Biochemist: The target is a bacterial acyl-CoA thioesterase: MEFTTIIKVRGFHEDRFGHVNNARYLEFLEEGRWDYLDARGPQGGFPALGVFPVVAHLAISYRRPTSAGDTVHVSTRVAEVSSRKIVMHQTIHQEEAKKLCCEADVTLVLVDAATGRPAVLNADIVSAWPDLAQAGSGPSGHPPSTLLEGEAHGQ

The starting minibinder is: SREEIEELLRELFQLLFKAMTTGDEEAKEKFKKLMEELLSMSGEFNDEDRAYAAALISHARHYERRRRR

Predicted complex (target, then binder):
């Protein structure tokens, strides 16, 4: 399910040479993720589940610059779901030219607030956040052997 | 130290939950002070610490945006 956030690029987004720097793209992507989560994330919010979403990994490709006065569309969808990880795919397009400016895969984990460790994406979480089931429900209903399972000692 | 960073992170997440769910201004103020303390130790962060610190900042920013709406 793709969700779109519209952002007007403002002068304070630019560096002194009139270009939006790479750090600003990360901020646009973050805003898009939060807008998605507000609209389609867990019912009752993450506090009701006792977890916090944390970005564990981000892979980003920069395609084209943007400038103040541009309007960009940040699209966000859940692309893959495993036992403990949610991969969100995001793009940023210029509205006027409809050209791809940025593309990213963002890996989220849900950290249990009480333990400080990533939680398994169990049935309660998926029930509260249905997009997880639609995007990448695999046959694995168990915590698989993942990097986080055997070595998640709060490192 | 490693133990200090882990303790600060746990306390900061609890303060953030309290501020988000109750609007407690004392929790918000304490969050700011402990966040400054955590960031003063950033030279000791591993990758996980950086991710958690970034998540704390992101959540706090999002909460402030929603309150002003």
């Amino acid at each position: 399910m793709e969700f779109t956030t519209i952002i007007k690029v403002r002068g304070f987004h630019e560096d002194r040479f009139g270009h939006v720097n790479n750090a600003r793209y990360l901020e646009f992507l973050e805003e898009g993720r939060w807008d998605y989560l507000d609209a389609r994330g867990p019912q009752g919010g993450f506090p009701a589940l006792g977890v916090f979403p944390v970005v564990a990994h981000l892979a980003i490709s920069y395609r084209r610059p943007t400038s103040a006065g541009d309007t960009v569309h940040v699209s966000t969808r859940v692309a893959e779901v495993s036992s403990r990880k949610i991969v969100m795919h995001q793009t940023i397009h210029q509205e006027e030219a409809k050209k791809l400016c940025c593309e990213a895969d963002v890996t989220l984990v849900l950290v249990d607030a009480a333990t400080g460790r990533p939680a398994v994406l169990n049935a309660d979480i998926v029930s509260a956040w249905p997009d997880l089931a639609q995007a990448g429900s695999g046959p694995s209903g168990h915590p698989p052997s993942t990097l986080l399972e055997g070595e998640a000692h709060g490192q | 130290s490693r133990e200090e960073i882990e303790e600060l992170l746990r306390e900061l997440f609890q303060l953030l939950f309290k501020a988000m769910t109750t609007g407690d201004e004392e929790a918000k103020e304490k969050f700011k002070k402990l966040m400054e303390e955590l960031l003063s130790m950033s030279g000791e962060f591993n990758d996980e610490d950086r991710a958690y610190a970034a998540a704390l900042i992101s959540h706090a920013r999002h909460y402030e945006r929603r309150r002003r709406r």

Structural biologist: Every structure and binding outcome here is computed, and none is measured.

Biochemist: With that binder as the template, what does aspartate in place of Phe17 do?

Structural biologist: Phe17, on the binder's first helix, rests against the target's Pro47 and Phe52. The modelled interaction is about as strong as before, so the template stays. Aspartate keeps the Pro47 contact and loses Phe52, suggesting that the phenyl ring is dispensable here.

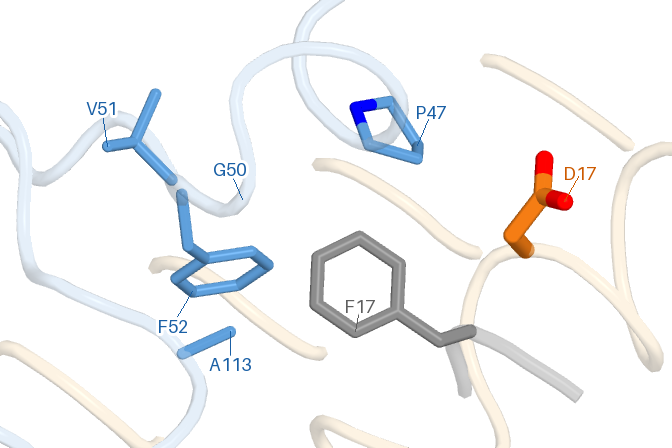
Aspartate in place of Phe17 near the target's Pro47 and Phe52, with the old side chain gray, the new one orange and target residues blue. Throughout, dashed lines are the polar contacts of just the one model drawn; only those that persist from model to model count as bonds in the text.

Biochemist: What about isoleucine in place of Ala51, on the third helix?

Structural biologist: Ala51 just grazes the target's Val54 and Val55. The modelled interaction gets weaker, and the mutant is set aside. Its placement is uncertain, but a larger, branched side chain may crowd that target strand.

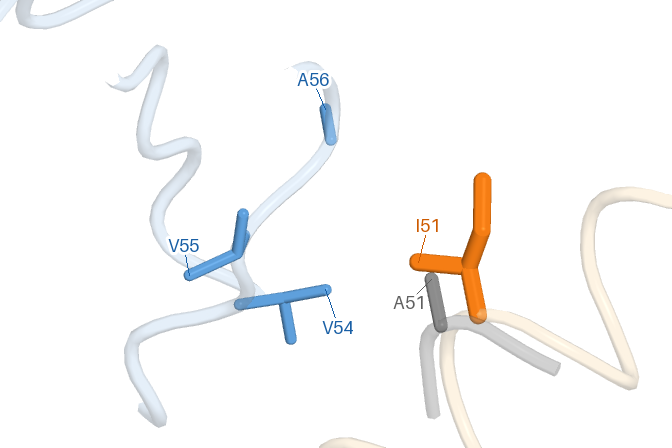
Isoleucine in place of Ala51, with the target's Val54, Val55 and Ala56.

Biochemist: And glutamate in place of Arg10, together with asparagine in place of His59?

Structural biologist: Arg10, on the first helix, brushes the target's Ala114, while His59, on the third, lies against the target's Trp34, Phe52 and Pro53. This pair makes the modelled interaction much weaker, so the template stands. No reliable binding arrangement emerges, and the effects of the two mutations cannot be separated.

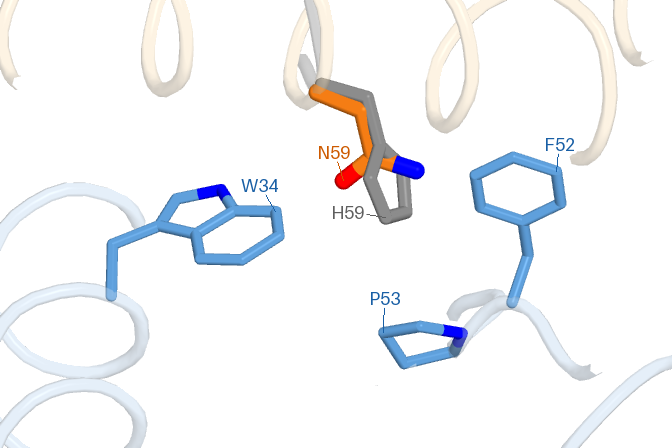
Asparagine in place of His59, overlaid on the template's pose, with the target's Trp34, Phe52 and Pro53.

Biochemist: How about methionine in place of Phe17 and phenylalanine in place of Arg66?

Structural biologist: Phe17 contacts the target's Pro47 and Phe52, and Arg66, late in the third helix, only just reaches its Asp38. Predicted strength hardly moves, and neither mutation is kept. Methionine meets the target's Pro47, Gly50 and Ala113, while the new phenylalanine skims Asp38. The binder's Ala55 picks up the target's Phe52, so gains and losses may cancel.

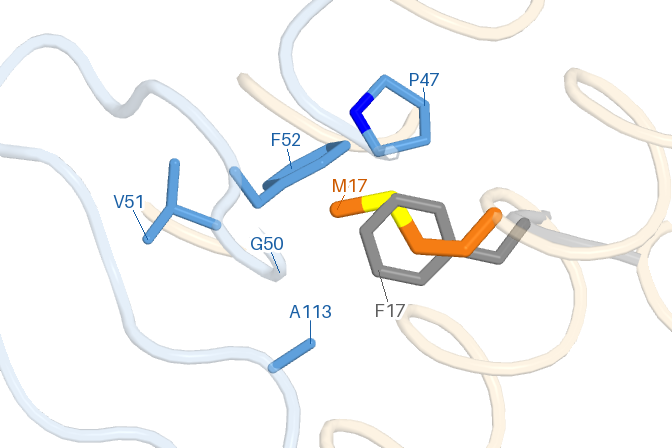
Methionine in place of Phe17, with the target's Pro47, Gly50, Phe52 and Ala113.

Biochemist: What happens with glutamate in place of Arg10 and histidine in place of Phe17?

Structural biologist: Again, the arginine lightly touches the target's Ala114, and the phenylalanine covers its Pro47 and Phe52. The modelled interaction gets stronger, and this mutant becomes the template.

Histidine keeps both ring contacts, adds the target's Ala113 and hydrogen-bonds to the Pro47 backbone. Glutamate skims the target loop from Ala113 to Thr115. The binder's Phe13 gains the target's Val111 and Ala113, and the binder's Gln14 bonds to the Ala114 backbone, though its Tyr52 loses a hydrogen bond to the target's Gly116. A ring that both packs and hydrogen-bonds plausibly suits this exposed backbone, but the credit belongs to the pair.

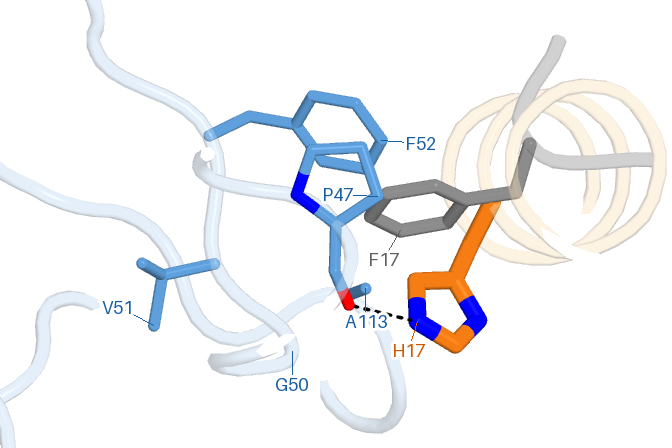
Histidine in place of Phe17, with the target's Pro47, Phe52 and Ala113.

Biochemist: On that template, what does leucine in place of Tyr52 do?

Structural biologist: Tyr52, on the third helix, sits against the target's Val54 and Val111. With leucine the modelled interaction strengthens, so it joins the template. Leucine keeps only Val54. The binder's Glu10 settles against the target's Thr115, while the binder's Arg61 loses its salt bridge to the target's Glu30. A smaller hydrophobic residue may let the helices seat better, though the contacts alone don't explain the gain.

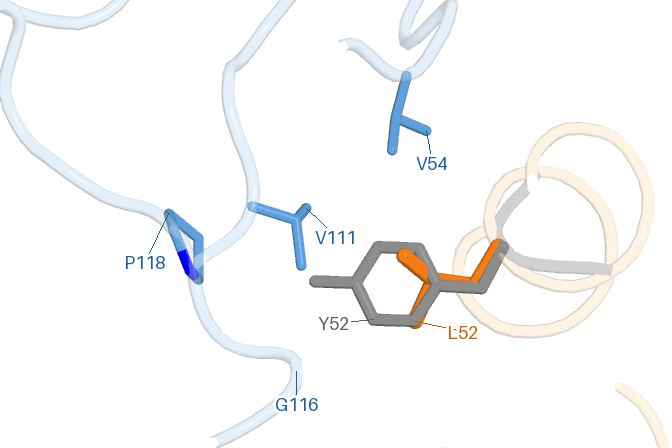
Leucine in place of Tyr52, with the target's Val54, Val111 and Gly116.

Biochemist: Take leucine in place of Phe13 and alanine in place of Leu16. What follows?

Structural biologist: Both first-helix residues press on the target's Phe52, and Phe13 also reaches its Val111 and Ala113. The modelled interaction becomes far weaker, and both mutations are dropped. The smaller side chains touch only Phe52, and other binder residues lose their packing against the target's Thr115, Ala114 and Val54. The missing hydrophobic bulk probably loosens the whole patch.

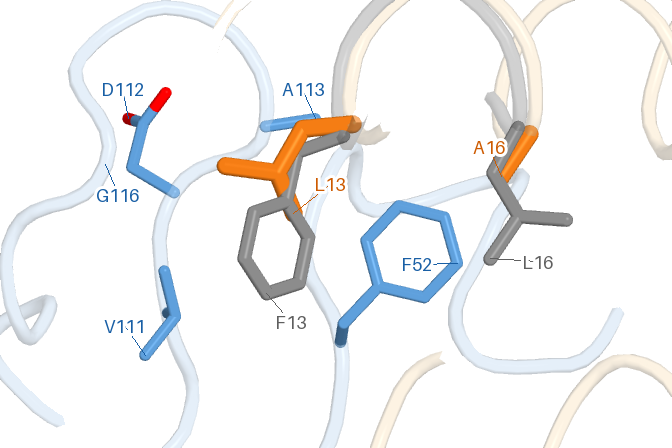
Leucine in place of Phe13 and alanine in place of Leu16, with the target's Phe52, Val111 and Ala113.

Biochemist: And alanine in place of Met20, with phenylalanine in place of Lys28?

Structural biologist: Met20, on the first helix, lies against the target's Pro47 and Phe52. Lys28, on the second, has no lasting target contact. A much weaker modelled interaction results, so the template is unchanged. Neither new residue holds on to the target, and the binder sits differently. Losing methionine's long nonpolar side chain is the likelier cause, although this mutant doesn't isolate it.

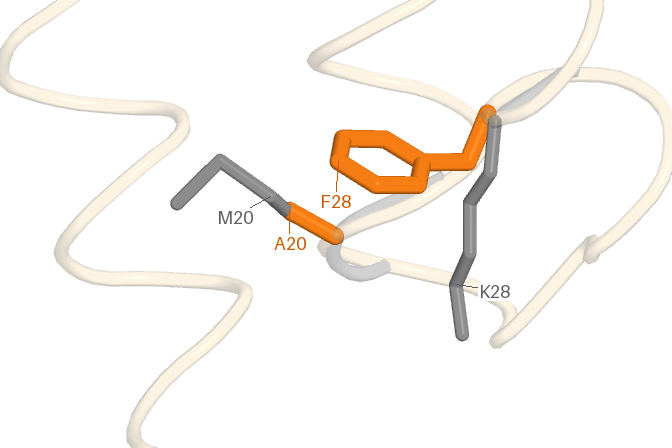
Alanine in place of Met20 and phenylalanine in place of Lys28, with the old binder overlaid on the new pose.

Biochemist: What does glutamate in place of Arg66 do?

Structural biologist: In the current template, Arg66 forms a salt bridge with the target's Asp38. The modelled interaction weakens sharply, so arginine stays. Glutamate finds no stable partner and the binder shifts, probably because the two negative charges repel.

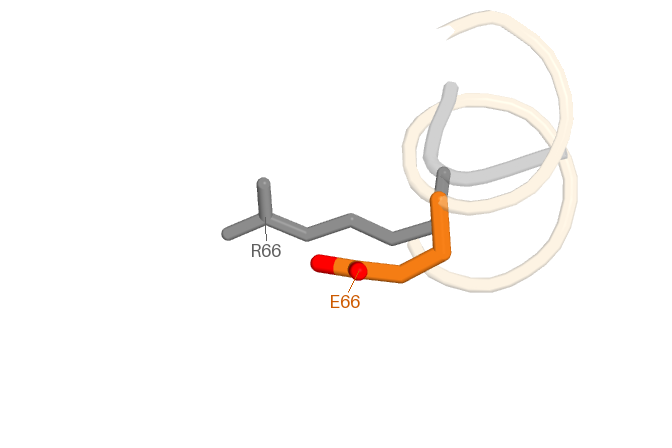
Glutamate in place of Arg66, with the old binder overlaid on the new pose.

Biochemist: What of asparagine in place of Met20 and lysine in place of Arg66?

Structural biologist: The methionine covers the target's Pro47 and Phe52, and the arginine pairs with its Asp38. This mutant's modelled interaction is far weaker, and it is discarded. Lysine preserves the salt bridge, but asparagine reaches only Pro47. The binder's His17 loses its hydrogen bond to that proline, even as the binder's Tyr63 gains contact with it. Suspicion falls mainly on the short, polar asparagine in a hydrophobic spot.

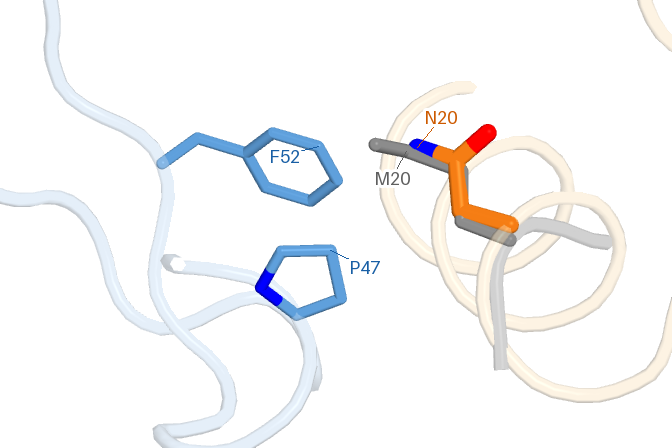
Asparagine in place of Met20, with the target's Pro47 and Phe52.

Biochemist: How does the binder fare with tyrosine in place of Leu16 and glycine in place of Ala51?

Structural biologist: Leu16 leans on the target's Phe52, and Ala51 grazes its Val54 and Val55. The modelled interaction gets much weaker, and neither is kept. There is no trustworthy pose to interpret. Tyrosine might be too large, glycine might destabilize the third helix, or both.

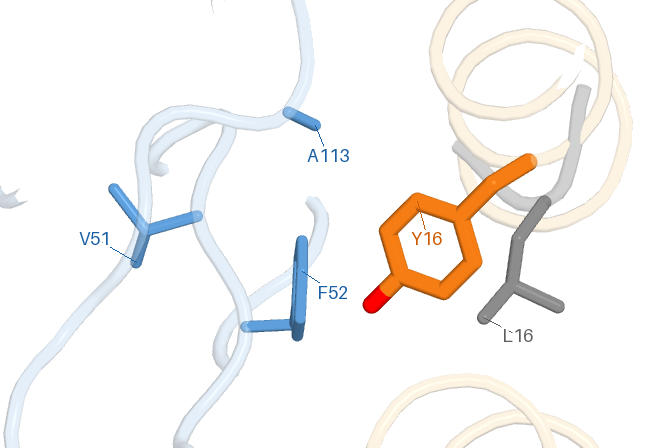
Tyrosine in place of Leu16, with the target's Val51, Phe52 and Ala113.

Biochemist: And aspartate in place of Glu10, with phenylalanine in place of Leu16?

Structural biologist: Glu10 contacts the target's Thr115, and Leu16 its Phe52. Here too the modelled interaction is far weaker, leaving the template as it is. The binder cannot be placed with confidence. An aromatic ring may fit poorly at binder position 16, but the shorter aspartate could also contribute.

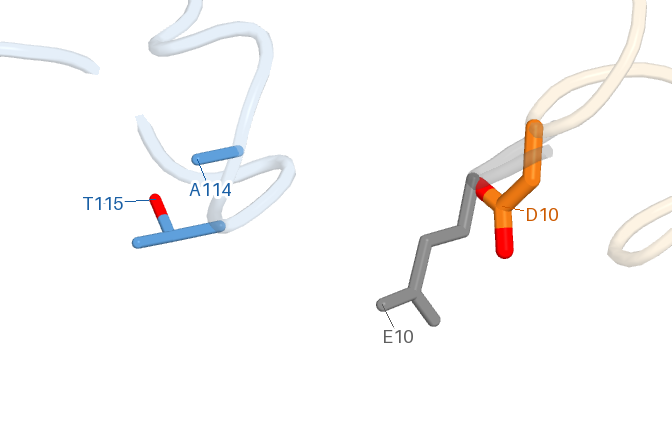
Aspartate in place of Glu10, with the target's Ala114 and Thr115.

Biochemist: What about histidine in place of Arg66?

Structural biologist: That is the arginine bridging to the target's Asp38. The modelled interaction holds roughly steady, and the template keeps arginine. Histidine only brushes Asp38, so the salt bridge looks optional. Since the phenylalanine mutant is also tolerated, avoiding negative charge here seems to matter more than supplying positive charge.

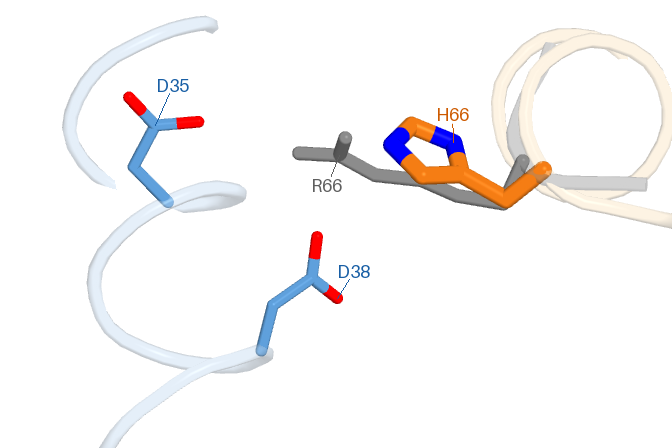
Histidine in place of Arg66, with the target's Asp35 and Asp38.

Biochemist: What comes of leucine in place of Phe13 and glutamate in place of Gln14?

Structural biologist: Phe13 spans the target's Phe52, Val111 and Ala113. Gln14 rests on the target's Ala114 and hydrogen-bonds to its backbone, with a further bond from its own backbone to that of Ala113. The modelled interaction weakens greatly, so both mutations are dropped. Leucine makes only glancing contacts and glutamate no lasting ones, while packing on the target's Thr115 and Val54 is also lost. The two original residues probably help anchor the first helix to this target loop.

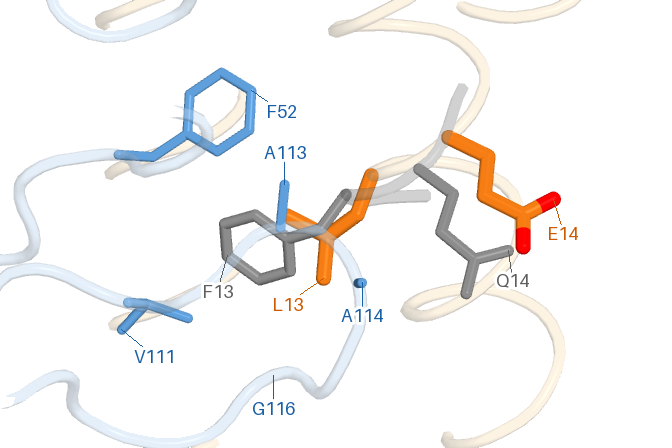
Leucine in place of Phe13 and glutamate in place of Gln14, with the target's Phe52, Val111, Ala113 and Ala114.

Biochemist: And asparagine in place of His59, with glutamine in place of Arg69?

Structural biologist: His59 lies against the target's Trp34, Phe52 and Pro53 and hydrogen-bonds to the Pro53 backbone. Arg69, at the binder's tip, has no lasting target contact. The modelled interaction grows stronger, and both mutations enter the template. Asparagine makes the same contacts as histidine and glutamine stays free, so the contacts don't explain the gain. The binder now carries Glu10 and Asn59, the pair that fares so poorly in the starting sequence, which suggests their effect depends on the surrounding residues.

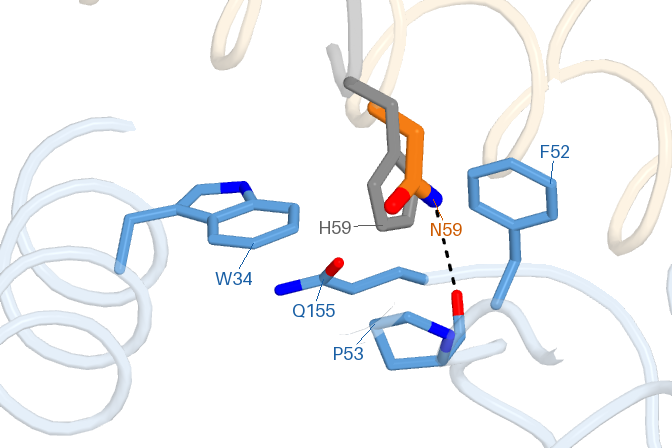
Asparagine in place of His59, with the target's Trp34, Phe52 and Pro53.

Biochemist: How about glutamine in place of Glu29 and alanine in place of Arg68?

Structural biologist: They sit on the binder's second and third helices, and neither engages the target consistently. Predicted strength is much the same, so the template stays. The replacements also remain clear of the target, which probably explains it.

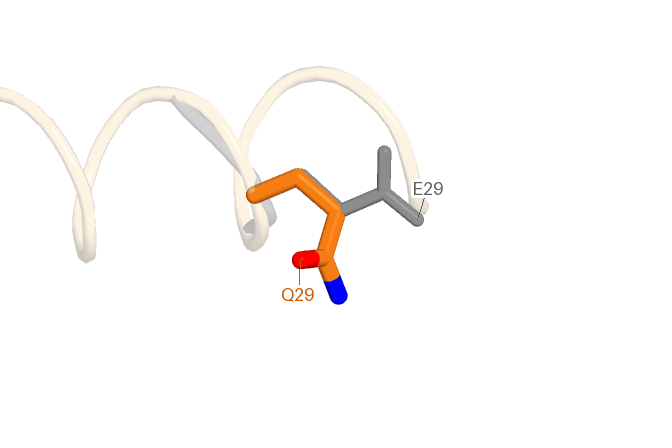
Glutamine in place of the binder's Glu29.

Biochemist: And glutamate in place of Ser42?

Structural biologist: Ser42, on the second helix, has no regular partner on the target. The modelled interaction is essentially unchanged, and serine is retained. Glutamate finds no partner either, so its charge likely matters little there.

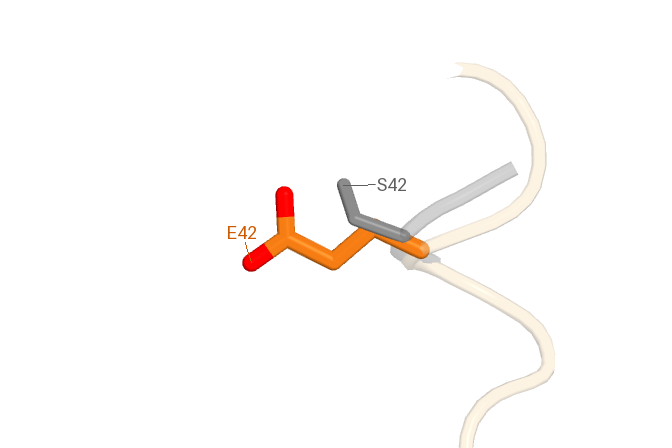
Glutamate in place of the binder's Ser42.

Biochemist: Which design comes out best overall?

Structural biologist: The last template: SREEIEELLEELFQLLHKAMTTGDEEAKEKFKKLMEELLSMSGEFNDEDRALAAALISNARHYERRRRQ

It has glutamate in place of Arg10, histidine in place of Phe17, leucine in place of Tyr52, asparagine in place of His59 and glutamine in place of Arg69. Its modelled interaction is far stronger than the starting binder's, and its interface is predicted with confidence.

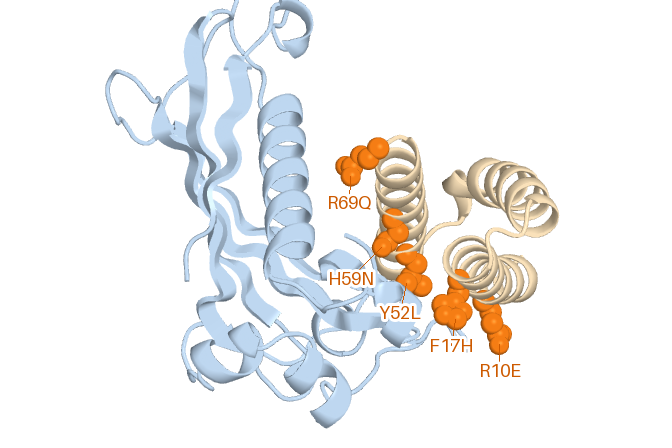
The whole final complex, with the target pale blue, the binder pale orange and side chains that differ from the start as orange spheres.

Biochemist: So what does this target want from a binder?

Structural biologist: The predictions favor hydrophobic cover over the target's Phe52 and Pro47, supplied by the binder's Phe13, Leu16 and Met20. Around that patch, they favor polar side chains that hydrogen-bond to target backbone, as the binder's Gln14 and His17 do, with its Glu10 resting on the target's Thr115.

On the binder's third helix, they favor compact nonpolar residues, Leu52 and Ala55, against the target's Val54, and Asn59, in this setting, bonding to the backbone of the target's Pro53. The binder's Ser58 hydrogen-bonds to the target's Glu30 and Trp34, and the binder's His62 to the target's Asp38, although no mutant tests those two or Ala55.

The clearest things to avoid in the binder are a bulky branched residue at position 51 and negative charge at 66. Paired mutations also argue, less directly, against shrinking Phe13 or Met20, making position 14 acidic, or exchanging Leu16 for alanine or an aromatic ring.